Client: My target is a PRC-barrel domain-containing protein from Pseudohalioglobus lutimaris: MYLMKKQQPVVTSITRARFPQKRKLLGLRGRQLGDVECCGIDLRSGEVKYIELTTPGQNIRIAWCRVGIDEPSGAFRLLGDAGYN

The starting binder is an antibody Fv: VH: QVQLQQPGAELVKPGASVKLSCKASGYDFADYFTNWVKQRPGQGLEWIGNVLAVLRNINYNEKFKNKATLTVDTSSSTAYMQLSSLTSDDSAFYYCVREDYDSKFYWGQGTLVTVSA VL: EIVMTQAAPSVPVTPGESVSISCRSSKSLLSSSGITYLNWFLQRPGQSPQLLIYRASNRASGVPDRFSGSGSETAFTLRTSRVEAEDVGVYYCMQLASLPWTFGSGTKLELK

Predicted structure:
Amino acid sequence: MYLMKKQQPVVTSITRARFPQKRKLLGLRGRQLGDVECCGIDLRSGEVKYIELTTPGQNIRIAWCRVGIDEPSGAFRLLGDAGYN
Amino acid sequence: QVQLQQPGAELVKPGASVKLSCKASGYDFADYFTNWVKQRPGQGLEWIGNVLAVLRNINYNEKFKNKATLTVDTSSSTAYMQLSSLTSDDSAFYYCVREDYDSKFYWGQGTLVTVSA
Amino acid sequence: EIVMTQAAPSVPVTPGESVSISCRSSKSLLSSSGITYLNWFLQRPGQSPQLLIYRASNRASGVPDRFSGSGSETAFTLRTSRVEAEDVGVYYCMQLASLPWTFGSGTKLELK
């Protein structure tokens, strides 16, 4: 419990959290793009803000609004009109 | 069968630009990183950058960010690299290379760029 | 950026011998998920590079089992037993642990 002499606003922060088990991320046509081991969570609201796709040498953040669940497998899946033009 | 088709050679003048193509077939082009690698005769290999089209993810080696511009056309399954302000130091083989999440690489045959007045 | 060092610029070999090629990195290539991001490529004369070994120890599809990779964190070895004429070329190590990707300077395998 913090001391009364210091008044600081509650700062909403996104905390990186690791999933207990990694999940696949599937592309628009169902090919596995990689694994998701981590996500970003807003601790105040409990909302997931992004997932991280693990690729060699980098983790790519993908906004949660671009992600759905592939119901048969339970894997993450990209939504919408991404890069297939 | 997986293929990355590149033109064999390009002859260009100093100060000009060139746009190199890499036509992919036999796989879902937008789901893979396409990398570009430079090889000068006798000087080994340098990574230039890559693109993952489905996520609009583009990465550049800092050494090349003012030299190379990477684009893709997913409708034609073609990756492009434009090299600008060409000098003799840009004369080299340029490879396009498919990379997957599993760290496997599949190389094109390369384009020999020759910059000569 | 991670510097990749191949100390031997060439290795002379007689067909049928076993040979080892060394590669070192300036930083660990071991990821937090336990993956070692080190690839080996062979570039035969007049050809583009060909993947031999990925993730330090896995043979790529179609690569003969006489090729093997080993090593940990910063020190890596490519070994080929019973060297054949088709094994002549330049061998490169490459790290994929941190952008930008970087290559060793290459080790040329030459017939004596």
């Amino acid at each position: 419990m913090y001391l009364m002499k210091k008044q600081q606003p509650v700062v909403t922060s996104i905390t990186r959290a690791r999933f207990p088990q990694k999940r696949k991320l599937l592309g628009l046509r169902g090919r596995q793009l990689g694994d998701v081991e981590c996500c970003g969570i807003d601790l105040r609201s409990g909302e997931v803000k992004y997932i991280e796709l693990t690729t060699p040498g980098q983790n790519i953040r993908i906004a949660w609004c671009r992600v759905g669940i592939d119901e048969p497998s339970g894997a993450f899946r990209l939504l919408g009109d991404a890069g297939y033009n | 069968q997986v293929q990355l088709q590149q033109p064999g050679a390009e002859l260009v003048k100093p100060g000009a630009s060139v746009k190199l193509s890499c036509k992919a077939s036999g796989y879902d082009f937008a789901d893979y990183f396409t990398n570009w690698v430079k090889q000068r005769p006798g000087q080994g290999l340098e990574w230039i950058g890559n693109v993952l089209a489905v996520l609009r993810n583009i990465n550049y080696n800092e050494k090349f960010k003012n030299k190379a511009t990477l684009t893709v056309d997913t409708s034609s399954s073609t990756a492009y690299m434009q090299l600008s302000s060409l000098t003799s130091d840009d004369s080299a083989f340029y490879y396009c290379v498919r990379e997957d999440y599993d760290s496997k690489f599949y190389w094109g045959q390369g384009t020999l760029v020759t910059v000569s007045a | 950026e991670i510097v990749m060092t191949q100390a031997a610029p060439s290795v002379p070999v007689t067909p049928g011998e076993s040979v080892s090629i060394s590669c070192r990195s300036s930083k660990s290539l071991l990821s937090s998920s336990g993956i070692t991001y080190l690839n080996w490529f062979l570039q035969r004369p007049g050809q583009s590079p060909q993947l031999l070994i990925y993730r330090a120890s896995n043979r790529a599809s179609g690569v003969p089992d006489r090729f093997s990779g080993s090593g940990s964190e910063t020190a890596f070895t490519l070994r080929t037993s019973r060297v054949e004429a088709e094994d002549v070329g330049v061998y490169y190590c490459m790290q994929l642990a941190s952008l930008p990707w970087t290559f060793g300077s290459g080790t040329k395998l030459e017939l004596k």

Where do they meet?

Consultant: With each chain numbered sequentially, the first heavy-chain loop meets target R29 and R31, the second covers hydrophobic target L33, I60, I62 and L78, and the third touches target Q32. The light-chain loops hold the target's P56 to Q58 loop. All structures and binding effects here come from computation rather than measurement.

Client: Does heavy-chain Y32W/A53T with light-chain L99T weaken the interaction?

Consultant: Yes, it is predicted to weaken. Heavy-chain W32 still rests against target R31 but loses tyrosine's hydrogen bond, while light-chain T99 gives up leucine's packing on target Q58. Heavy-chain position 53 has no steady contact either way. New hydrogen bonds elsewhere apparently cannot compensate. The start remains the parent, our best design so far.

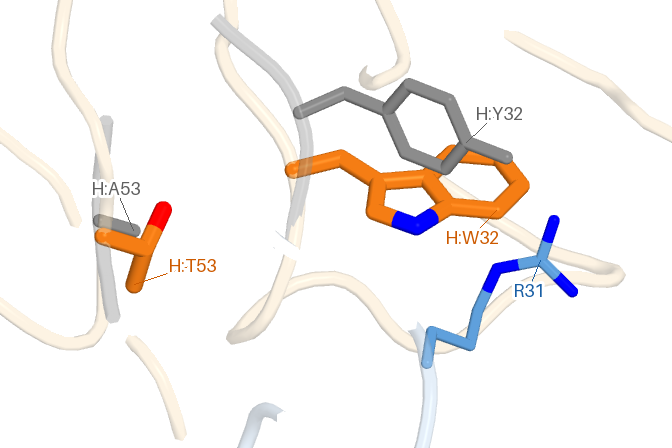
Heavy-chain Y32W/A53T near target R31, with old side chains gray, new ones orange and target residues blue. These views use one predicted model apiece and draw its polar contacts as dashes; only those that persist from model to model count as bonds in the text.

Client: Suppose someone swaps in light-chain Y37W. Is that an upgrade?

Consultant: Yes, a predicted upgrade. Both rings lie against target P56. Proline packs well on aromatic faces, and tryptophan's broader face probably covers it better. This candidate becomes the parent.

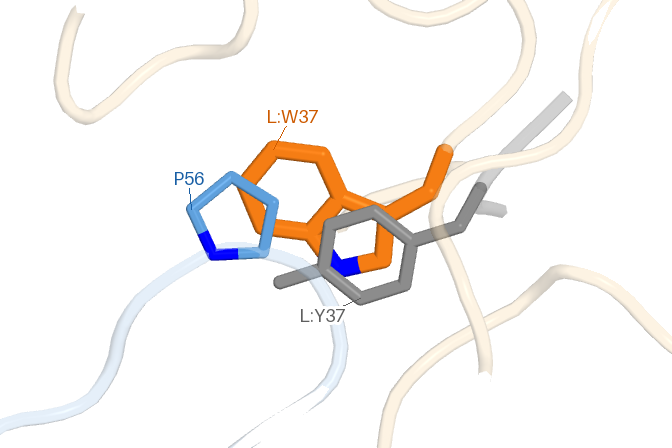
Light-chain Y37W beside target P56.

Client: How does binding shift with heavy-chain F33L and light-chain W37Y/A56V?

Consultant: It is expected to weaken. Heavy-chain L33 loses the ring's contact with target T55, and light-chain Y37 undoes the previous gain. Light-chain L96 also releases target P56 and G57, while light-chain position 56 stays out of contact. The parent stands.

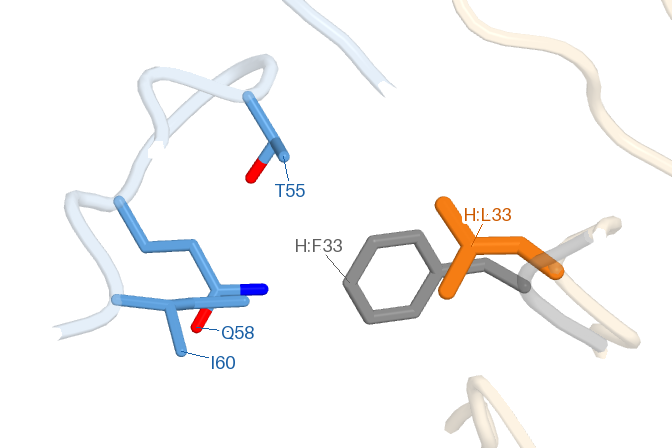
Heavy-chain F33L with target T55, Q58 and I60.

Client: Does heavy-chain V54L/N59E cost us anything?

Consultant: Yes, a great deal of predicted binding. Heavy-chain L54 reaches target L28 and L33 as well as L78, and heavy-chain position 59 only grazes target Q58 before and after. These contacts don't explain the loss, and neither replacement can be blamed alone.

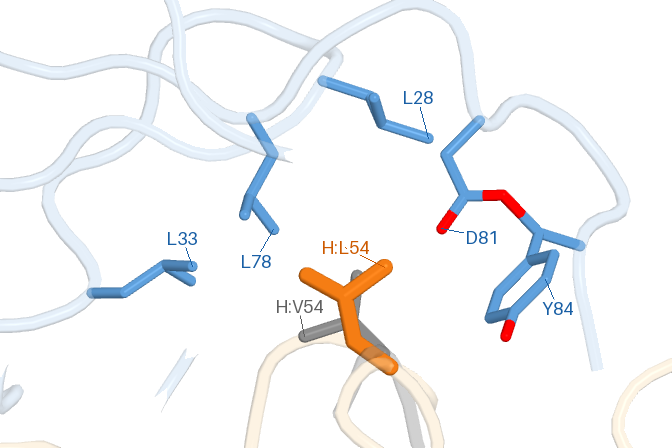
Heavy-chain V54L among target L28, L33, L78, D81 and Y84.

Client: Does heavy-chain Y32A/Y101R weaken the interaction?

Consultant: Yes, severely in the model. Alanine loses both the hydrogen bond and the packing with target R31. Heavy-chain Y101 hydrogen-bonds to target Q32 and lies along Q32 to G34, whereas arginine keeps only the Q32 packing. Light-chain L96 again lets go of its target loop.

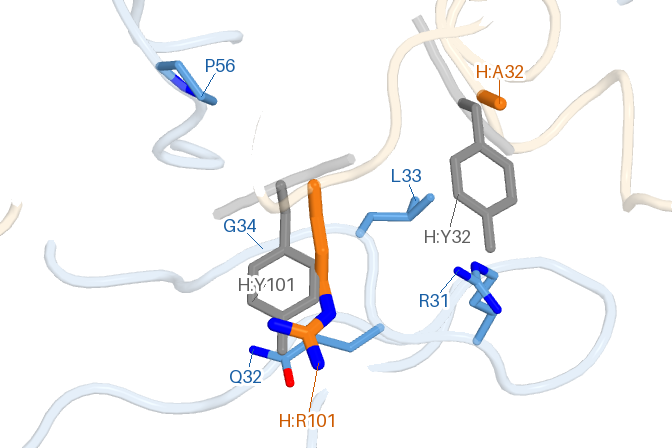
Heavy-chain Y32A/Y101R with target R31, Q32, L33, G34 and P56.

Client: Would heavy-chain Y32L/L55F/Y101E be an upgrade?

Consultant: No, a large predicted downgrade, and the binder cannot be placed reliably. Two hydrogen-bonding tyrosines disappear, and phenylalanine may crowd the spot where leucine fits against target I60, I62 and L78. That is inference from the parent's contacts alone.

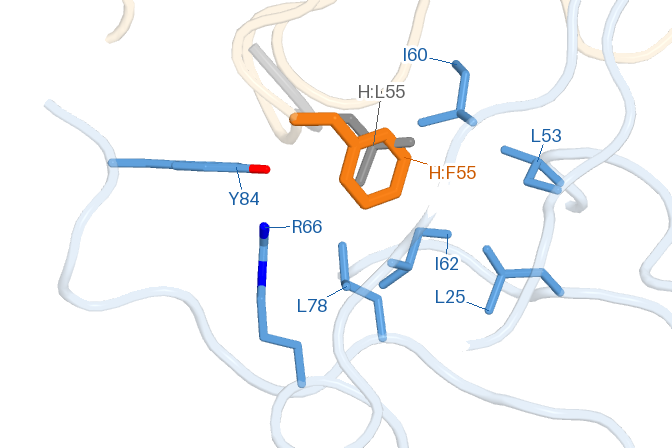
Heavy-chain L55F with target residues including I60, I62 and L78.

Client: How does binding shift if the binder takes on heavy-chain D31Q/N59H?

Consultant: It is predicted to weaken sharply, with no trustworthy bound arrangement. In the parent, heavy-chain D31 makes a backbone hydrogen bond with target R31 and touches target L33, while heavy-chain N59 merely brushes target Q58. Losing a short acidic residue near target arginines may matter, but histidine could contribute.

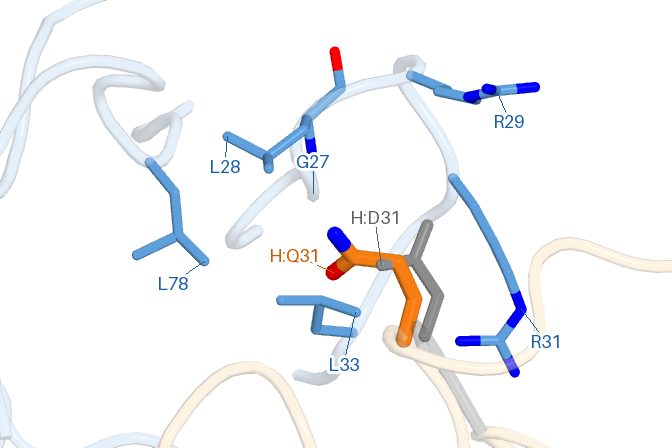
Heavy-chain D31Q, laid onto the parent's pose, near target R29, R31 and L33.

Client: Does light-chain S98Q/L99Y/W101F cost us any binding?

Consultant: No, it gains predicted binding. Light-chain Y99 spans target G57 and Q58, where leucine meets only Q58, and light-chain F101 adds target G57 to its P56 contact. Light-chain position 98 stays marginal. Glycine leaves its backbone exposed, which plausibly suits flat rings. Heavy-chain R56 also gains a salt bridge to target D81, and heavy-chain E99 meets target P56. All three replacements enter the parent, sharing the credit.

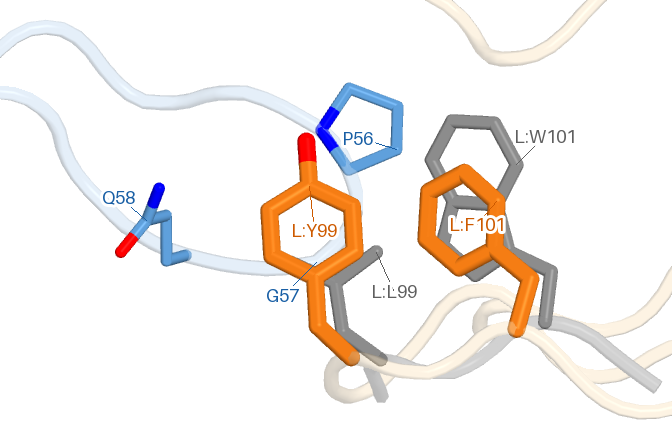
Light-chain L99Y/W101F around target P56, G57 and Q58.

Client: Does light-chain L96I weaken the interaction?

Consultant: Yes, the modelled interaction weakens. The packing on target P56 and the backbone hydrogen bond to target G57 both persist, so the contacts offer no explanation. Isoleucine branches nearer the backbone and may fit less comfortably.

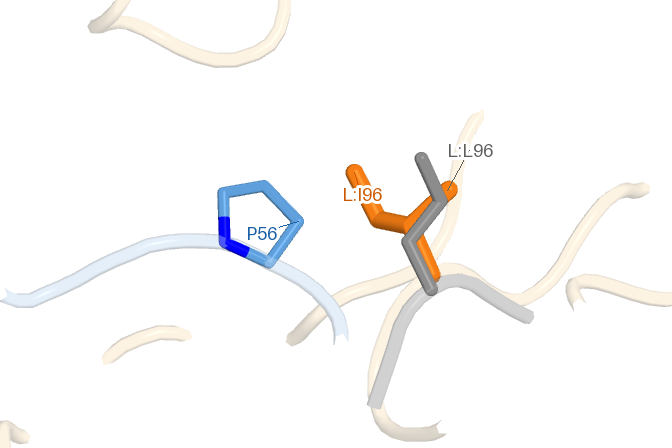
Light-chain L96I beside target P56.

Client: Suppose we take heavy-chain S103V with light-chain S33N/W37V. An upgrade?

Consultant: No, a steep computed downgrade, with the binder sitting differently. Light-chain V37 loses tryptophan's hold on target T55 and P56, and light-chain N33 loses serine's hydrogen bond to target E37. Heavy-chain position 103 moves from the edge of target P56 onto D81 and A82. Removing the large ring may unseat the binder.

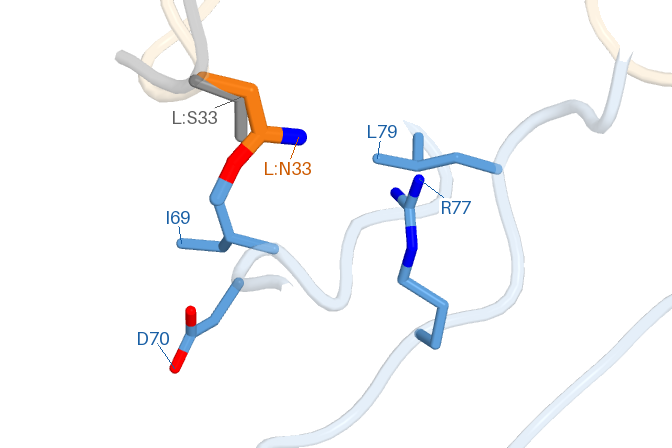
Light-chain S33N, with the parent laid onto the new pose, near target I69, D70, R77 and L79.

Client: How would binding shift with heavy-chain V54I/K104V?

Consultant: It is not expected to shift. Heavy-chain I54 keeps target L33 and L78 but drops the L28 contact that valine has in this parent. Heavy-chain position 104 has no steady contact either way. The patch seems to tolerate isoleucine, but the parent stays.

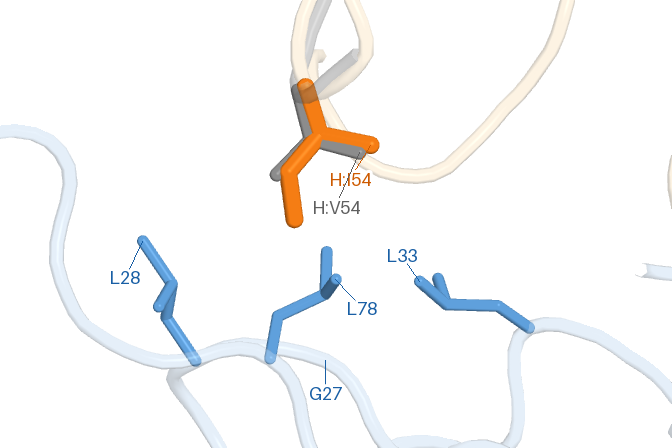
Heavy-chain V54I with target G27, L28, L33 and L78.

Client: Does heavy-chain D28P/Y32S cost us anything?

Consultant: Yes, predicted binding is lost. Proline touches target R31 but cannot replace aspartate's salt bridges to R29 and R31, and serine loses tyrosine's hydrogen bond to R31. Heavy-chain Y101 also loses its hydrogen bond to target Q32. The arginines appear to need polar partners within reach.

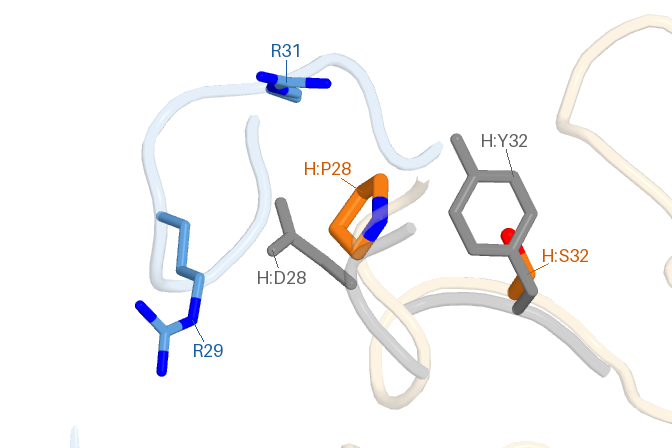
Heavy-chain D28P/Y32S near target R29 and R31.

Client: Does heavy-chain E99S/D102R weaken the interaction?

Consultant: No, the modelled interaction tightens. Neither new residue steadily touches the target, and glutamate's packing on target P56 disappears, so direct contacts don't account for it. Removing an acid from beside proline may lower the cost of shedding water, or the more positive loop may suit the target's acidic residues. Both replacements join the parent.

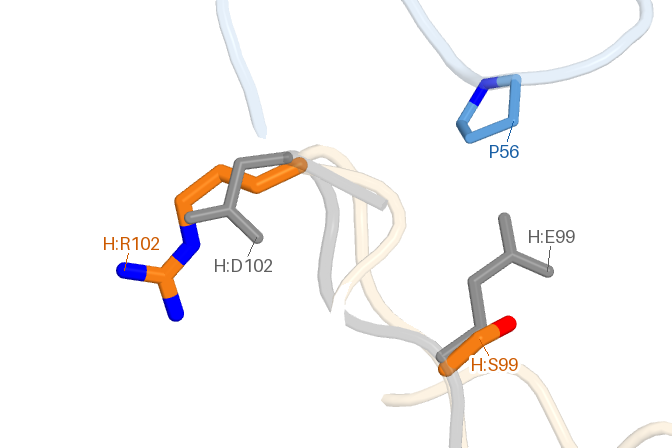
Heavy-chain E99S/D102R near target P56.

Client: Suppose someone swaps in heavy-chain R56I. Would that be an upgrade?

Consultant: No, more of a wash in the prediction. Arginine forms a salt bridge with target D81 but sits near positively charged target R66. Isoleucine removes both attraction and repulsion, which may cancel. The parent keeps arginine.

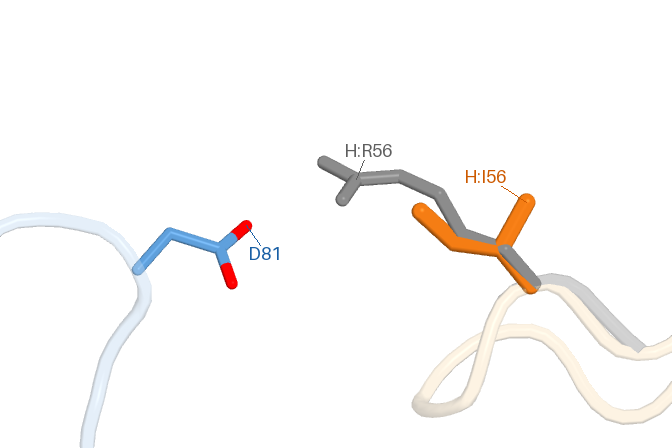
Heavy-chain R56I near target D81.

Client: How does binding shift with heavy-chain R56F and light-chain Y99F?

Consultant: Predicted binding stays about level. Heavy-chain F56 trades those mixed charge interactions for contact with target G83, and light-chain F99 still covers target G57 and Q58. Neither is carried forward.

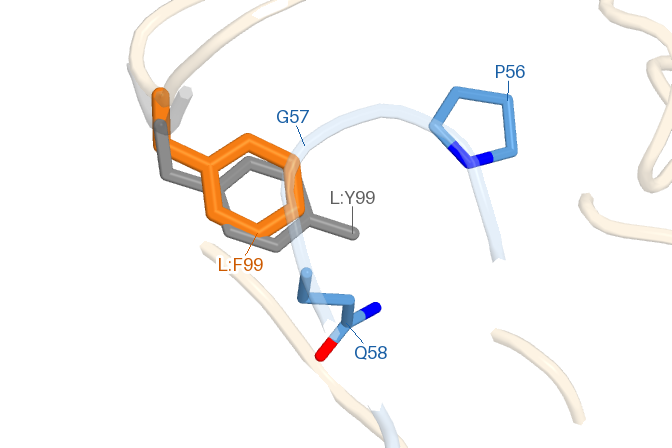
Light-chain Y99F with target P56, G57 and Q58.

Client: Does light-chain Y99F alone cost us anything?

Consultant: No cost; computed binding holds. The contacts with target G57 and Q58 survive without the hydroxyl, suggesting that the ring does the work. With nothing gained, tyrosine stays.

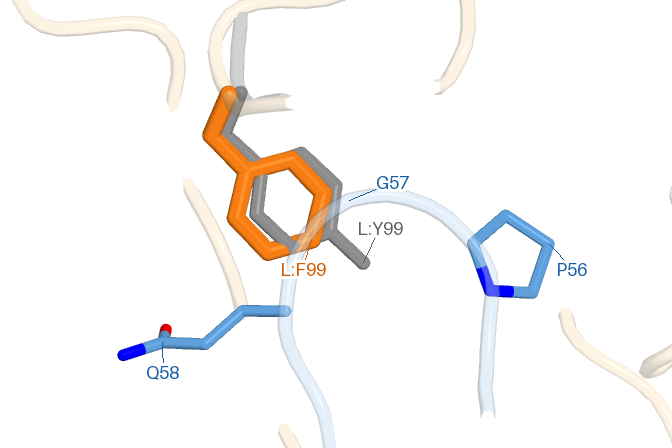
Light-chain Y99F alone, beside target P56, G57 and Q58.

Client: Does heavy-chain D100Y weaken the interaction?

Consultant: Yes, it is predicted to weaken greatly. Aspartate only skims target P56, while tyrosine lies against target R31 and Q32 and hydrogen-bonds to the Q32 backbone. However, light-chain W37 loses target T55. The contacts hardly explain so large a drop; perhaps aspartate supports the loop's shape, or the ring strains it.

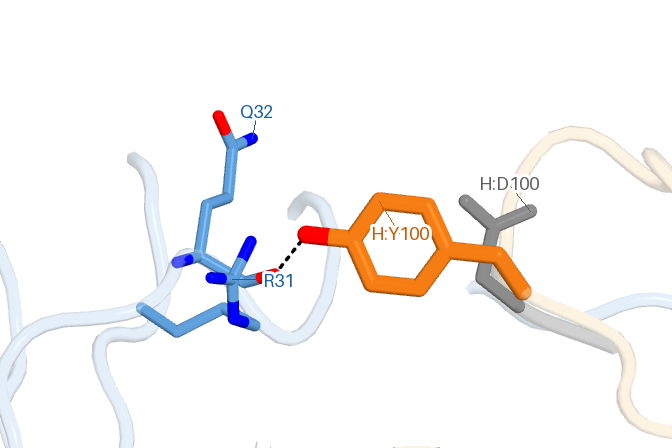
Heavy-chain D100Y with target R31 and Q32.

Client: Which candidate comes out best overall?

Consultant: The one carrying heavy-chain E99S/D102R and light-chain Y37W/S98Q/L99Y/W101F. Its interface is confidently modelled, and its predicted binding is far better than the start's: VH: QVQLQQPGAELVKPGASVKLSCKASGYDFADYFTNWVKQRPGQGLEWIGNVLAVLRNINYNEKFKNKATLTVDTSSSTAYMQLSSLTSDDSAFYYCVRSDYRSKFYWGQGTLVTVSA VL: EIVMTQAAPSVPVTPGESVSISCRSSKSLLSSSGITWLNWFLQRPGQSPQLLIYRASNRASGVPDRFSGSGSETAFTLRTSRVEAEDVGVYYCMQLAQYPFTFGSGTKLELK

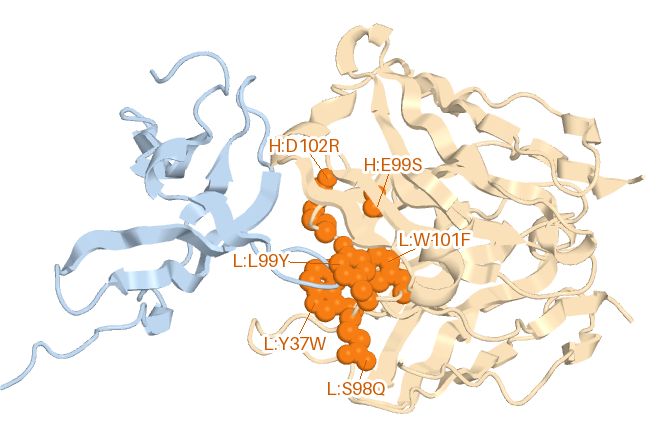
The final complex, with the target pale blue, the binder pale orange and side chains that differ from the start as orange spheres.

Client: So what does this target want from a binder?

Consultant: The predictions favor aromatic rings around the target's T55 to Q58 loop. Light-chain W37 has the clearest support, since it helps on its own. Beside it, they favor tyrosine or phenylalanine at light-chain 99 and leucine over isoleucine at light-chain 96. Light-chain F101 and heavy-chain F33 complete that surface, though their evidence comes from combined replacements.

With the same caveat, they favor keeping acidic heavy-chain D28 and D31 near the target's arginines, heavy-chain Y32 and Y101 against target R31 to G34, and light-chain S33 bonded to target E37. The hydrophobic patch appears to suit aliphatic residues: valine or isoleucine at heavy-chain 54 and leucine at 55. Heavy-chain S99 and R102 are favored as a pair, while heavy-chain 56 tolerates quite different side chains.

They argue against replacing the contacting rings with small or nonaromatic residues, and against tyrosine at heavy-chain 100. Extra contacts alone are a poor guide, because a replacement can touch more of the target while predicted binding falls.